The target was linear gramicidin synthase subunit B from Actinomycetes, possibly a single domain of it.

Target sequence: MIRGPAWFRRRRLERELTEVWCAVLRRERIGRTDRFADLGGDSIAAVRIVNALADRLGTDLSVRVLLETQTVAGMAERVLAPGDGEAGP

Starting nanobody, numbered sequentially: QVQLVESGGGLVQAGDSLRLACAASGITGSIDWMGWFRQAPGKEREYIARIDGSSGRTYYADSVKGRYTISRDNAKNTAYLQMNSLKPEDTANYYCAADLVDDEGRMYPGEDYWGQGTQVTVSS

Backbone model:
Amino acid sequence: MIRGPAWFRRRRLERELTEVWCAVLRRERIGRTDRFADLGGDSIAAVRIVNALADRLGTDLSVRVLLETQTVAGMAERVLAPGDGEAGP
Amino acid sequence: QVQLVESGGGLVQAGDSLRLACAASGITGSIDWMGWFRQAPGKEREYIARIDGSSGRTYYADSVKGRYTISRDNAKNTAYLQMNSLKPEDTANYYCAADLVDDEGRMYPGEDYWGQGTQVTVSS
């Protein structure tokens, strides 16, 4: 469970997302605003990331959310938004 | 290995000041942020203050604003927390935390770093 102020919870979540993205995309490091498509991401990688996140974080993110947000930062914002993604960017 | 070591805690009287230090060693890349949290007995860990690595900008929790000042000595990779006008409710174990980025500003996978804490006890 991520506890703390909003800025801290976001950075911790971004770190968790980064770890999963790095593992699936076979990268040692990625930037929080690097775009999934530019990193060589495809539909198979997107499914693998979403499945790994479900197992690791207990989060019900969809492939659509990943493809819409394209970045670690965007995914983190969607996960932390009140109302489970009904709030806009 | 990256290690954070807090120092400067102790027993003081209400109204006193203390200065805590957090020395970081084993740093690869650069510090993205350093900050202080505290935990009183029976309570959850509470954010206090942070200083951002690149900008040097400081941020404070409302509970300590005006009484605490965070600062940094980049040459020593050390953050300081100056605590003034201490009150008994400031009694807690004080933890330093930090995050690192590489020379391109990219996050490392894994968790942020934490010290083991330094106790501050304020008697009336």
């Amino acid at each position: 469970m991520i506890r703390g102020p909003a800025w801290f919870r976001r950075r911790r979540l971004e770190r968790e997302l980064t770890e999963v993205w790095c593992a699936v995309l076979r990268r040692e490091r990625i930037g929080r605003t690097d775009r999934f498509a530019d990193l060589g991401g495809d539909s198979i990688a997107a499914v693998r990331i979403v499945n790994a996140l479900a197992d690791r974080l207990g989060t019900d993110l969809s492939v659509r959310v990943l493809l819409e947000t394209q970045t670690v930062a965007g995914m983190a914002e969607r996960v932390l938004a009140p109302g489970d993604g009904e709030a806009g960017p | 290995q990256v290690q954070l070591v807090e120092s400067g805690g102790g027993l003081v009287q209400a109204g006193d000041s203390l200065r805590l230090a957090c020395a970081a060693s084993g740093i690869t890349g650069s510090i993205d942020w350093m900050g202080w949290f505290r935990q009183a007995p029976g309570k959850e860990r509470e954010y206090i203050a942070r200083i951002d690595g690149s900008s040097g900008r400081t941020y404070y929790a409302d509970s300590v604003k005006g009484r605490y000042t965070i600062s940094r000595d980049n040459a020593k990779n050390t953050a300081y927390l100056q605590m003034n006008s201490l009150k008994p409710e400031d009694t807690a174990n004080y933890y330093c935390a930090a995050d690192l980025v590489d020379d391109e500003g990219r996050m490392y996978p894994g968790e942020d770093y934490w010290g083991q804490g330094t106790q501050v006890t304020v008697s009336s």

All structures and binding outcomes here were predicted, with no affinity measurements behind them.

Round 1 introduced D52L/G110R. Asp52 in CDR2 had grazed target Arg11, and the Gly110 backbone in CDR3 had hydrogen-bonded to target Arg15 and Glu19. The pair was predicted to impair binding and was dropped. The variant could not be placed reliably, leaving the cause uncertain.

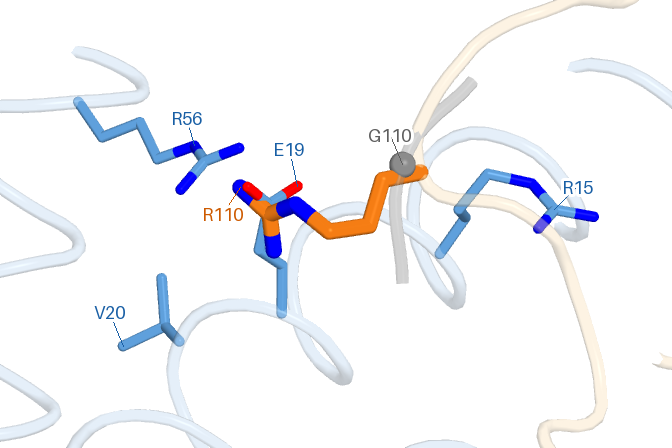
G110R overlaid on the earlier pose, with the old residue gray, the new orange, and target Arg15, Glu19, Val20 and Arg56 blue. Each close-up shows one of several predicted models, with close polar atoms joined by dashes; the discussion ignores those that don't recur across predictions.

Round 2 made M107Y/D112F in CDR3. Met107 had rested against target Glu14, while Asp112 had touched target Phe8 and formed a salt bridge with Arg12. The variant ranked higher and became the baseline. Tyr107 hydrogen-bonded to target Glu14, contacted Arg15, Thr18 and Arg32, and paired backbones with Ile30. Phe112 lay against target Phe8, Arg11, Arg12 and Arg15. Aromatic rings can stack on arginines, so either mutation may have contributed.

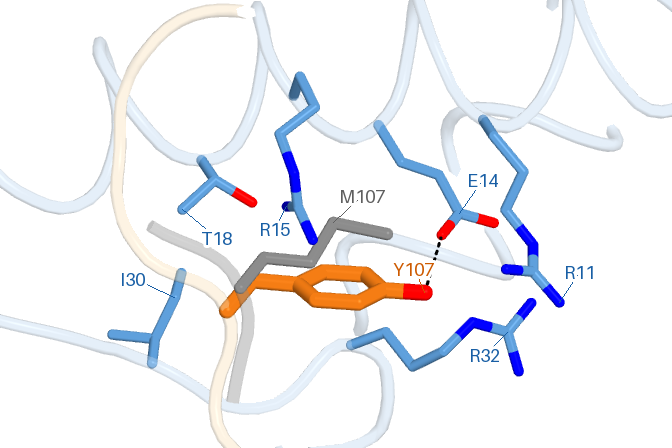
M107Y among target Arg11, Glu14, Arg15, Thr18, Ile30 and Arg32.

Round 3 tested E104R/F112D. Glu104 in CDR3 had lacked a steady partner, whereas Phe112 had covered target Phe8 and three helical arginines. The mutations were expected to hurt and were discarded. Arg104 made no lasting contact, and Asp112 regained the bridge to target Arg12, probably a poor exchange for the ring's broad packing.

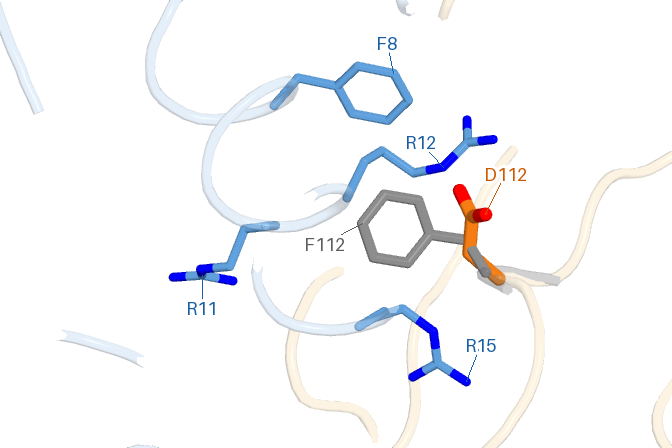
F112D beside target Phe8, Arg11, Arg12 and Arg15.

Round 4 brought D32Y/P109I. Asp32 in CDR1 had bridged to target Arg11, and Pro109 in CDR3 had touched target Glu19. The ranking was essentially unchanged, so the baseline stood. In a shifted pose, Tyr32 reached target Arg11 and Pro89, Ile109 had no steady partner, and binder Asp102 lost target Arg29. Gains and losses may have cancelled.

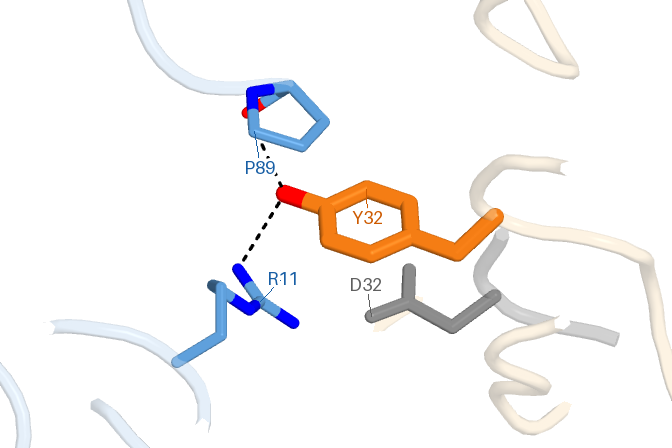
D32Y with target Arg11 and Pro89.

Round 5 altered CDR3 with Y108V/E111D. Tyr108 had leaned on target Arg29, and Glu111 had made no persistent contact. Predicted to stabilize the complex, both mutations were kept. Asp111 formed a salt bridge with target Arg12, and the backbones of binder Val108 and Leu100 hydrogen-bonded to target Arg15. The smaller side chains perhaps let the loop settle against the helix.

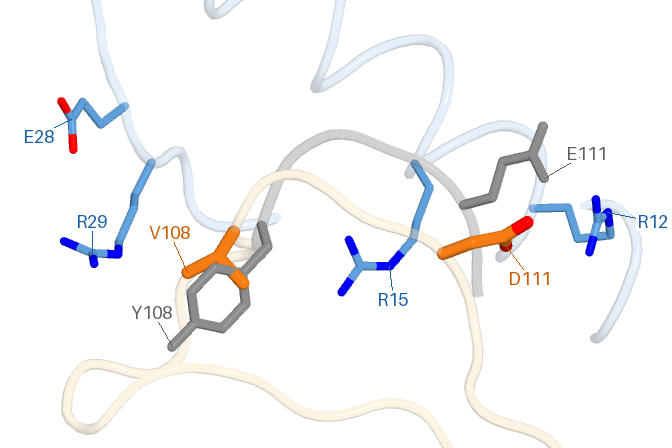
Y108V/E111D near target Arg12, Arg15, Glu28 and Arg29.

Round 6 tried P109R/F112Y. Pro109 had only brushed target Arg15 and Glu28, while Phe112 had occupied the patch around target Phe8. This variant ranked lower and was set aside. Arg109 gained contacts with target Glu19, Cys22 and Glu28, including a salt bridge, while Tyr112 lost target Arg11. The contacts did not readily explain the result.

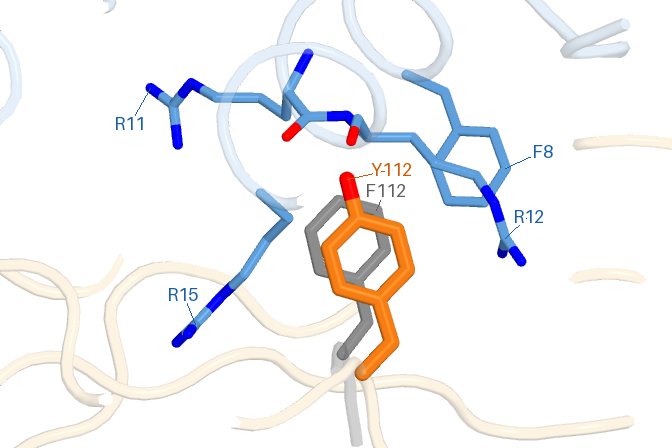
F112Y beside target Phe8, Arg11, Arg12 and Arg15.

Round 7 introduced Y107R/P109Y. Tyr107 had sat among target Glu14, Arg15, Thr18 and Arg32, and Pro109 had made only glancing contacts. The pair was predicted to destabilize the complex severely and was rejected. Tyr109 touched target Glu19. Arg107 bridged to target Glu14 but lay near Arg11, Arg15 and Arg32, where repulsion may have compounded the loss of the ring.

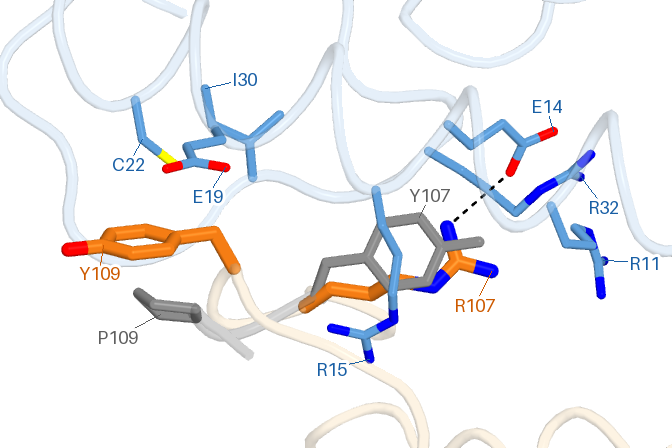
Y107R/P109Y with target Arg11, Glu14, Arg15, Glu19, Cys22, Ile30 and Arg32.

Round 8 made L100I/Y107S in CDR3. The Leu100 backbone had bonded to target Arg15, and Tyr107 had spanned target Glu14, Arg15, Thr18 and Arg32. The changes were expected to hurt, and the baseline held. Ile100 lost its bond. Ser107 hydrogen-bonded to target Arg15 and kept the backbone pairing with Ile30, but was probably too small to replace the ring's packing.

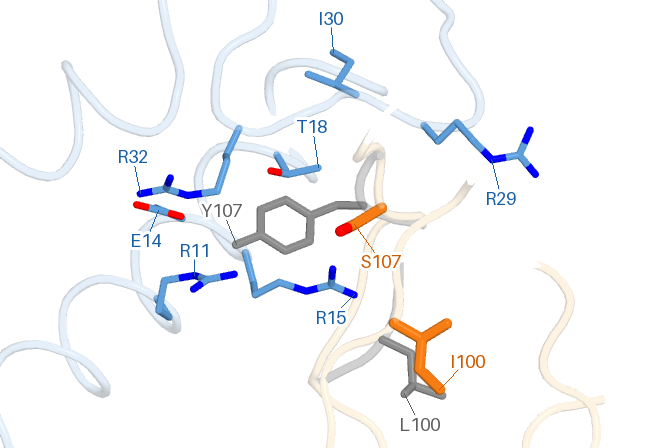
L100I/Y107S near target Glu14, Arg15, Thr18, Ile30 and Arg32.

Round 9 tested D32G/P109Q. Asp32 had paired with target Arg11, and Pro109 had skimmed target Arg15 and Glu28. The variant ranked far lower and was dropped. Gly32 had no steady contact, and Gln109 touched the target only lightly. Losing the salt bridge without compensation, or loosening both loops, could have been responsible.

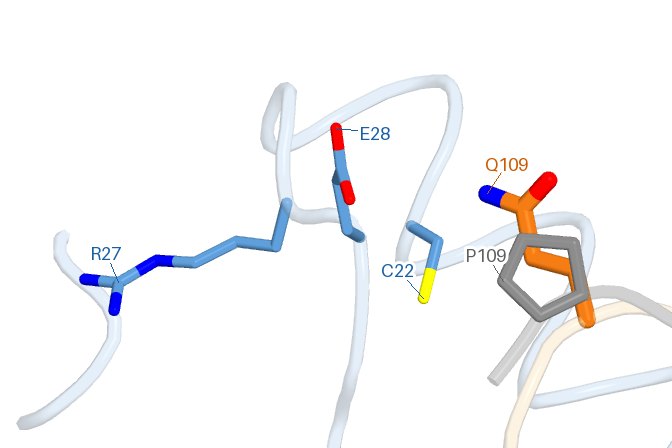
P109Q near target Cys22, Arg27 and Glu28.

Round 10 brought Y107A/D111R. Tyr107 had hydrogen-bonded to target Glu14 amid extensive packing, and Asp111 had bridged to target Arg12. The mutations were predicted to impair binding, and neither was retained. Ala107 kept only the backbone bond to target Ile30, while Arg111 found no stable partner. Lost packing and a charge reversal beside target arginines were both plausible causes.

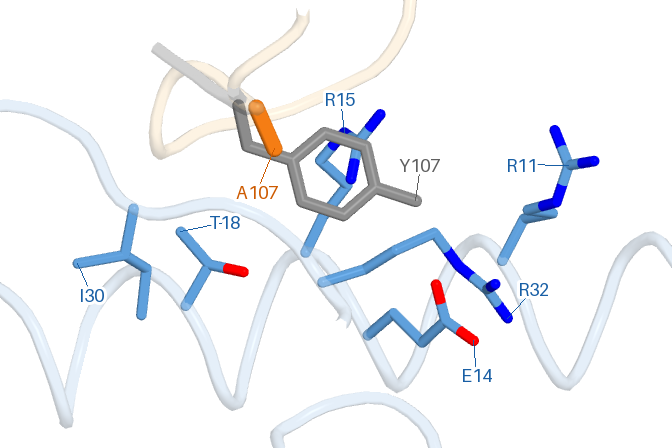
Y107A among target Arg11, Glu14, Arg15, Thr18, Ile30 and Arg32.

Round 11 tried V108A/F112E. The Val108 backbone had bonded to target Arg15, and Phe112 had lain across target Phe8, Arg11, Arg12 and Arg15. Expected to hurt greatly, the pair was discarded. Ala108 preserved the backbone bond. Glu112 bridged to target Arg12 but lost Phe8 and Arg11, again suggesting that complementary charge could not replace the ring.

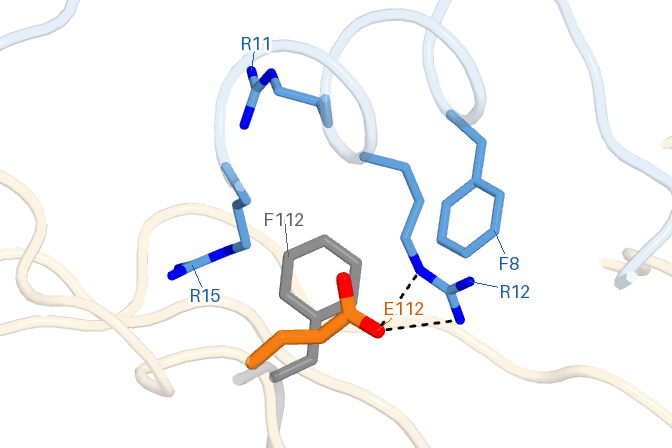
F112E beside target Phe8, Arg11, Arg12 and Arg15.

Round 12 introduced S30I/R106L. Ser30 in CDR1 had made no steady contact, while Arg106 in CDR3 had lain along the target loop at Arg29, Ile30 and Gly31. The pair was predicted to improve binding and entered the baseline. The binder's new Ile30 remained unengaged. Leu106 packed against target Arg29 and Ile30, binder Glu104 gained a bridge to that arginine, and binder Gly110 bonded to target Glu19. Removing a like charge while preserving packing probably helped.

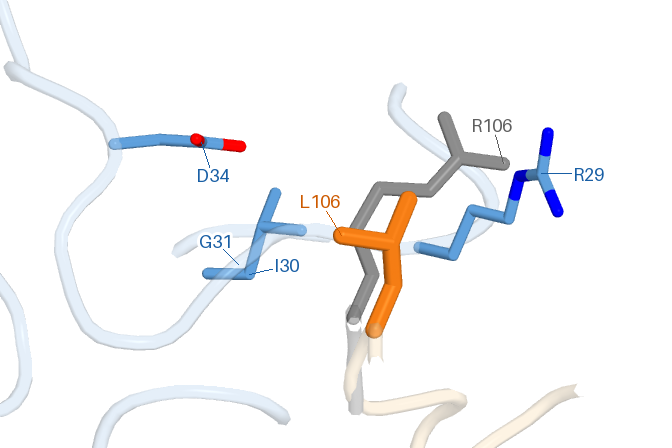
R106L with target Arg29, Ile30, Gly31 and Asp34.

Round 13 made L106T/P109S. Leu106 had contacted target Arg29 and Ile30, and Pro109 by then rested on target Cys22. The variant ranked far below the baseline and was rejected. Thr106 touched target Arg29 and Gly31, and Ser109 hydrogen-bonded to target Arg15, but the Glu104 bridge and Leu100 bond disappeared from the binder. Reduced hydrophobic contact and a more flexible loop may have outweighed the new bonds.

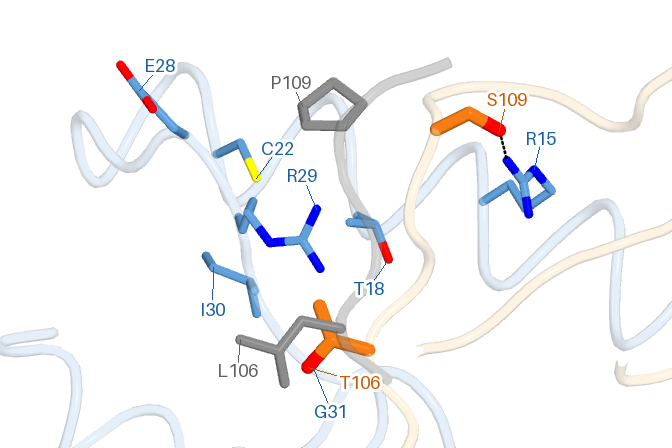
L106T/P109S near target Arg15, Cys22, Arg29, Ile30 and Gly31.

Round 14 tested R57N/L106R. Arg57 in CDR2 had lacked a lasting partner, and Leu106 had covered target Arg29 and Ile30. The pair was predicted to destabilize the complex, leaving the baseline unchanged. Asn57 was likewise unengaged. Arg106 restored positive charge beside target Arg29, which lost its bridge to binder Glu104, supporting the idea of an unfavorable charge here.

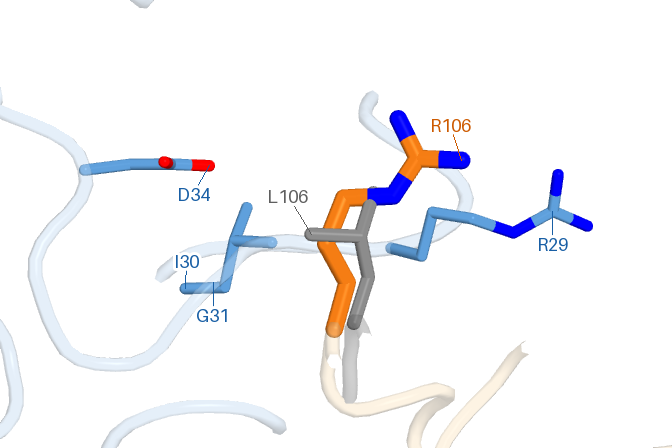
L106R with target Arg29, Ile30, Gly31 and Asp34.

Round 15 brought G110A/F112L. The Gly110 backbone had bonded to target Glu19, and Phe112 had covered target Phe8 and three arginines. These mutations were predicted to impair binding sharply and were dropped. Ala110 lost the bond, Leu112 reached only target Phe8 and Arg12, and binder Trp114 lost target Phe8. Leucine may have offered too little flat surface, or alanine's methyl group may have distorted the loop.

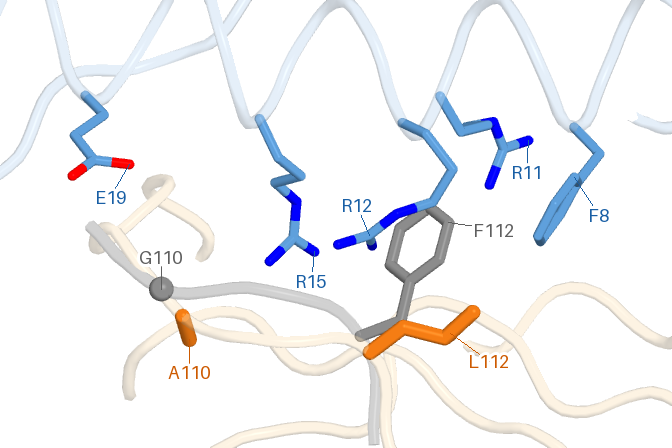
G110A/F112L beside target Phe8, Arg11, Arg12, Arg15 and Glu19.

Round 16 tried L100I/Y107K. Leu100 had bonded through its backbone to target Arg15, and Tyr107 had engaged target Glu14, Arg15, Thr18 and Arg32. The variant ranked much lower and was not kept. Ile100 retained its bond, whereas Lys107 lost target Glu14, Thr18 and Arg32 and approached the positively charged Arg11, making lysine the likelier cause.

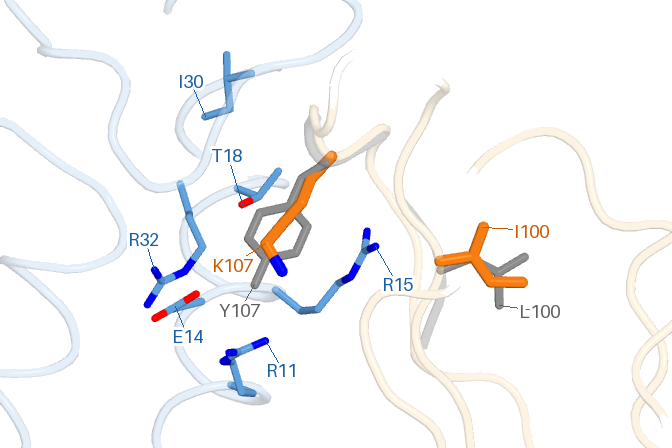
L100I/Y107K among target Arg11, Glu14, Arg15, Thr18, Ile30 and Arg32.

The best design came from round 12 and carried S30I/R106L/M107Y/Y108V/E111D/D112F. It ranked far higher than the starting nanobody, with a confidently predicted interface.

Final sequence: QVQLVESGGGLVQAGDSLRLACAASGITGIIDWMGWFRQAPGKEREYIARIDGSSGRTYYADSVKGRYTISRDNAKNTAYLQMNSLKPEDTANYYCAADLVDDEGLYVPGDFYWGQGTQVTVSS

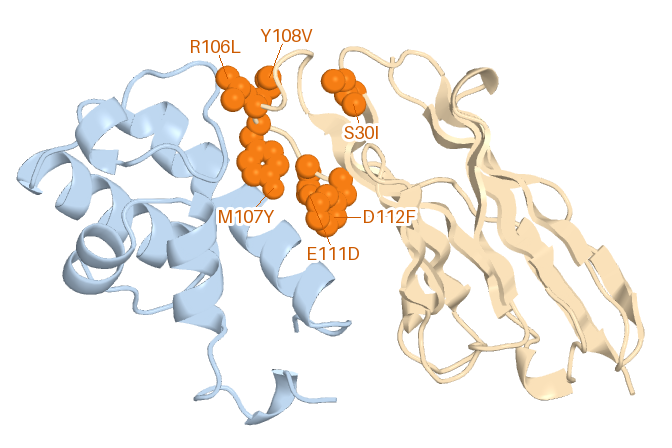
The final complex, with the target pale blue, the binder pale orange and mutated side chains as orange spheres.

Overall, the predictions favored a CDR3 that laid aromatic rings on the target's arginine-rich helix: Tyr107 for packing and a hydrogen bond to target Glu14, and Phe112 across target Phe8 and neighboring arginines. They also favored hydrophobic Leu106 beside target Arg29, and acidic binder residues facing target Arg11 (Asp32), Arg15 (Asp99) and Arg29 (Asp102 and Glu104). Binder Leu100, Val108 and Gly110 supplied backbone hydrogen bonds, while the unmutated aromatics Trp33, Phe37, Tyr47 and Trp114 covered target Pro5, Trp7 and Phe8.

Although paired mutations left individual effects uncertain, the predictions argued against positive charge at binder positions 106, 107 and 111, small residues at 107, and replacing Pro109, Gly110 or Phe112. Even on this basic surface, they preferred phenylalanine to an acidic side chain at 112.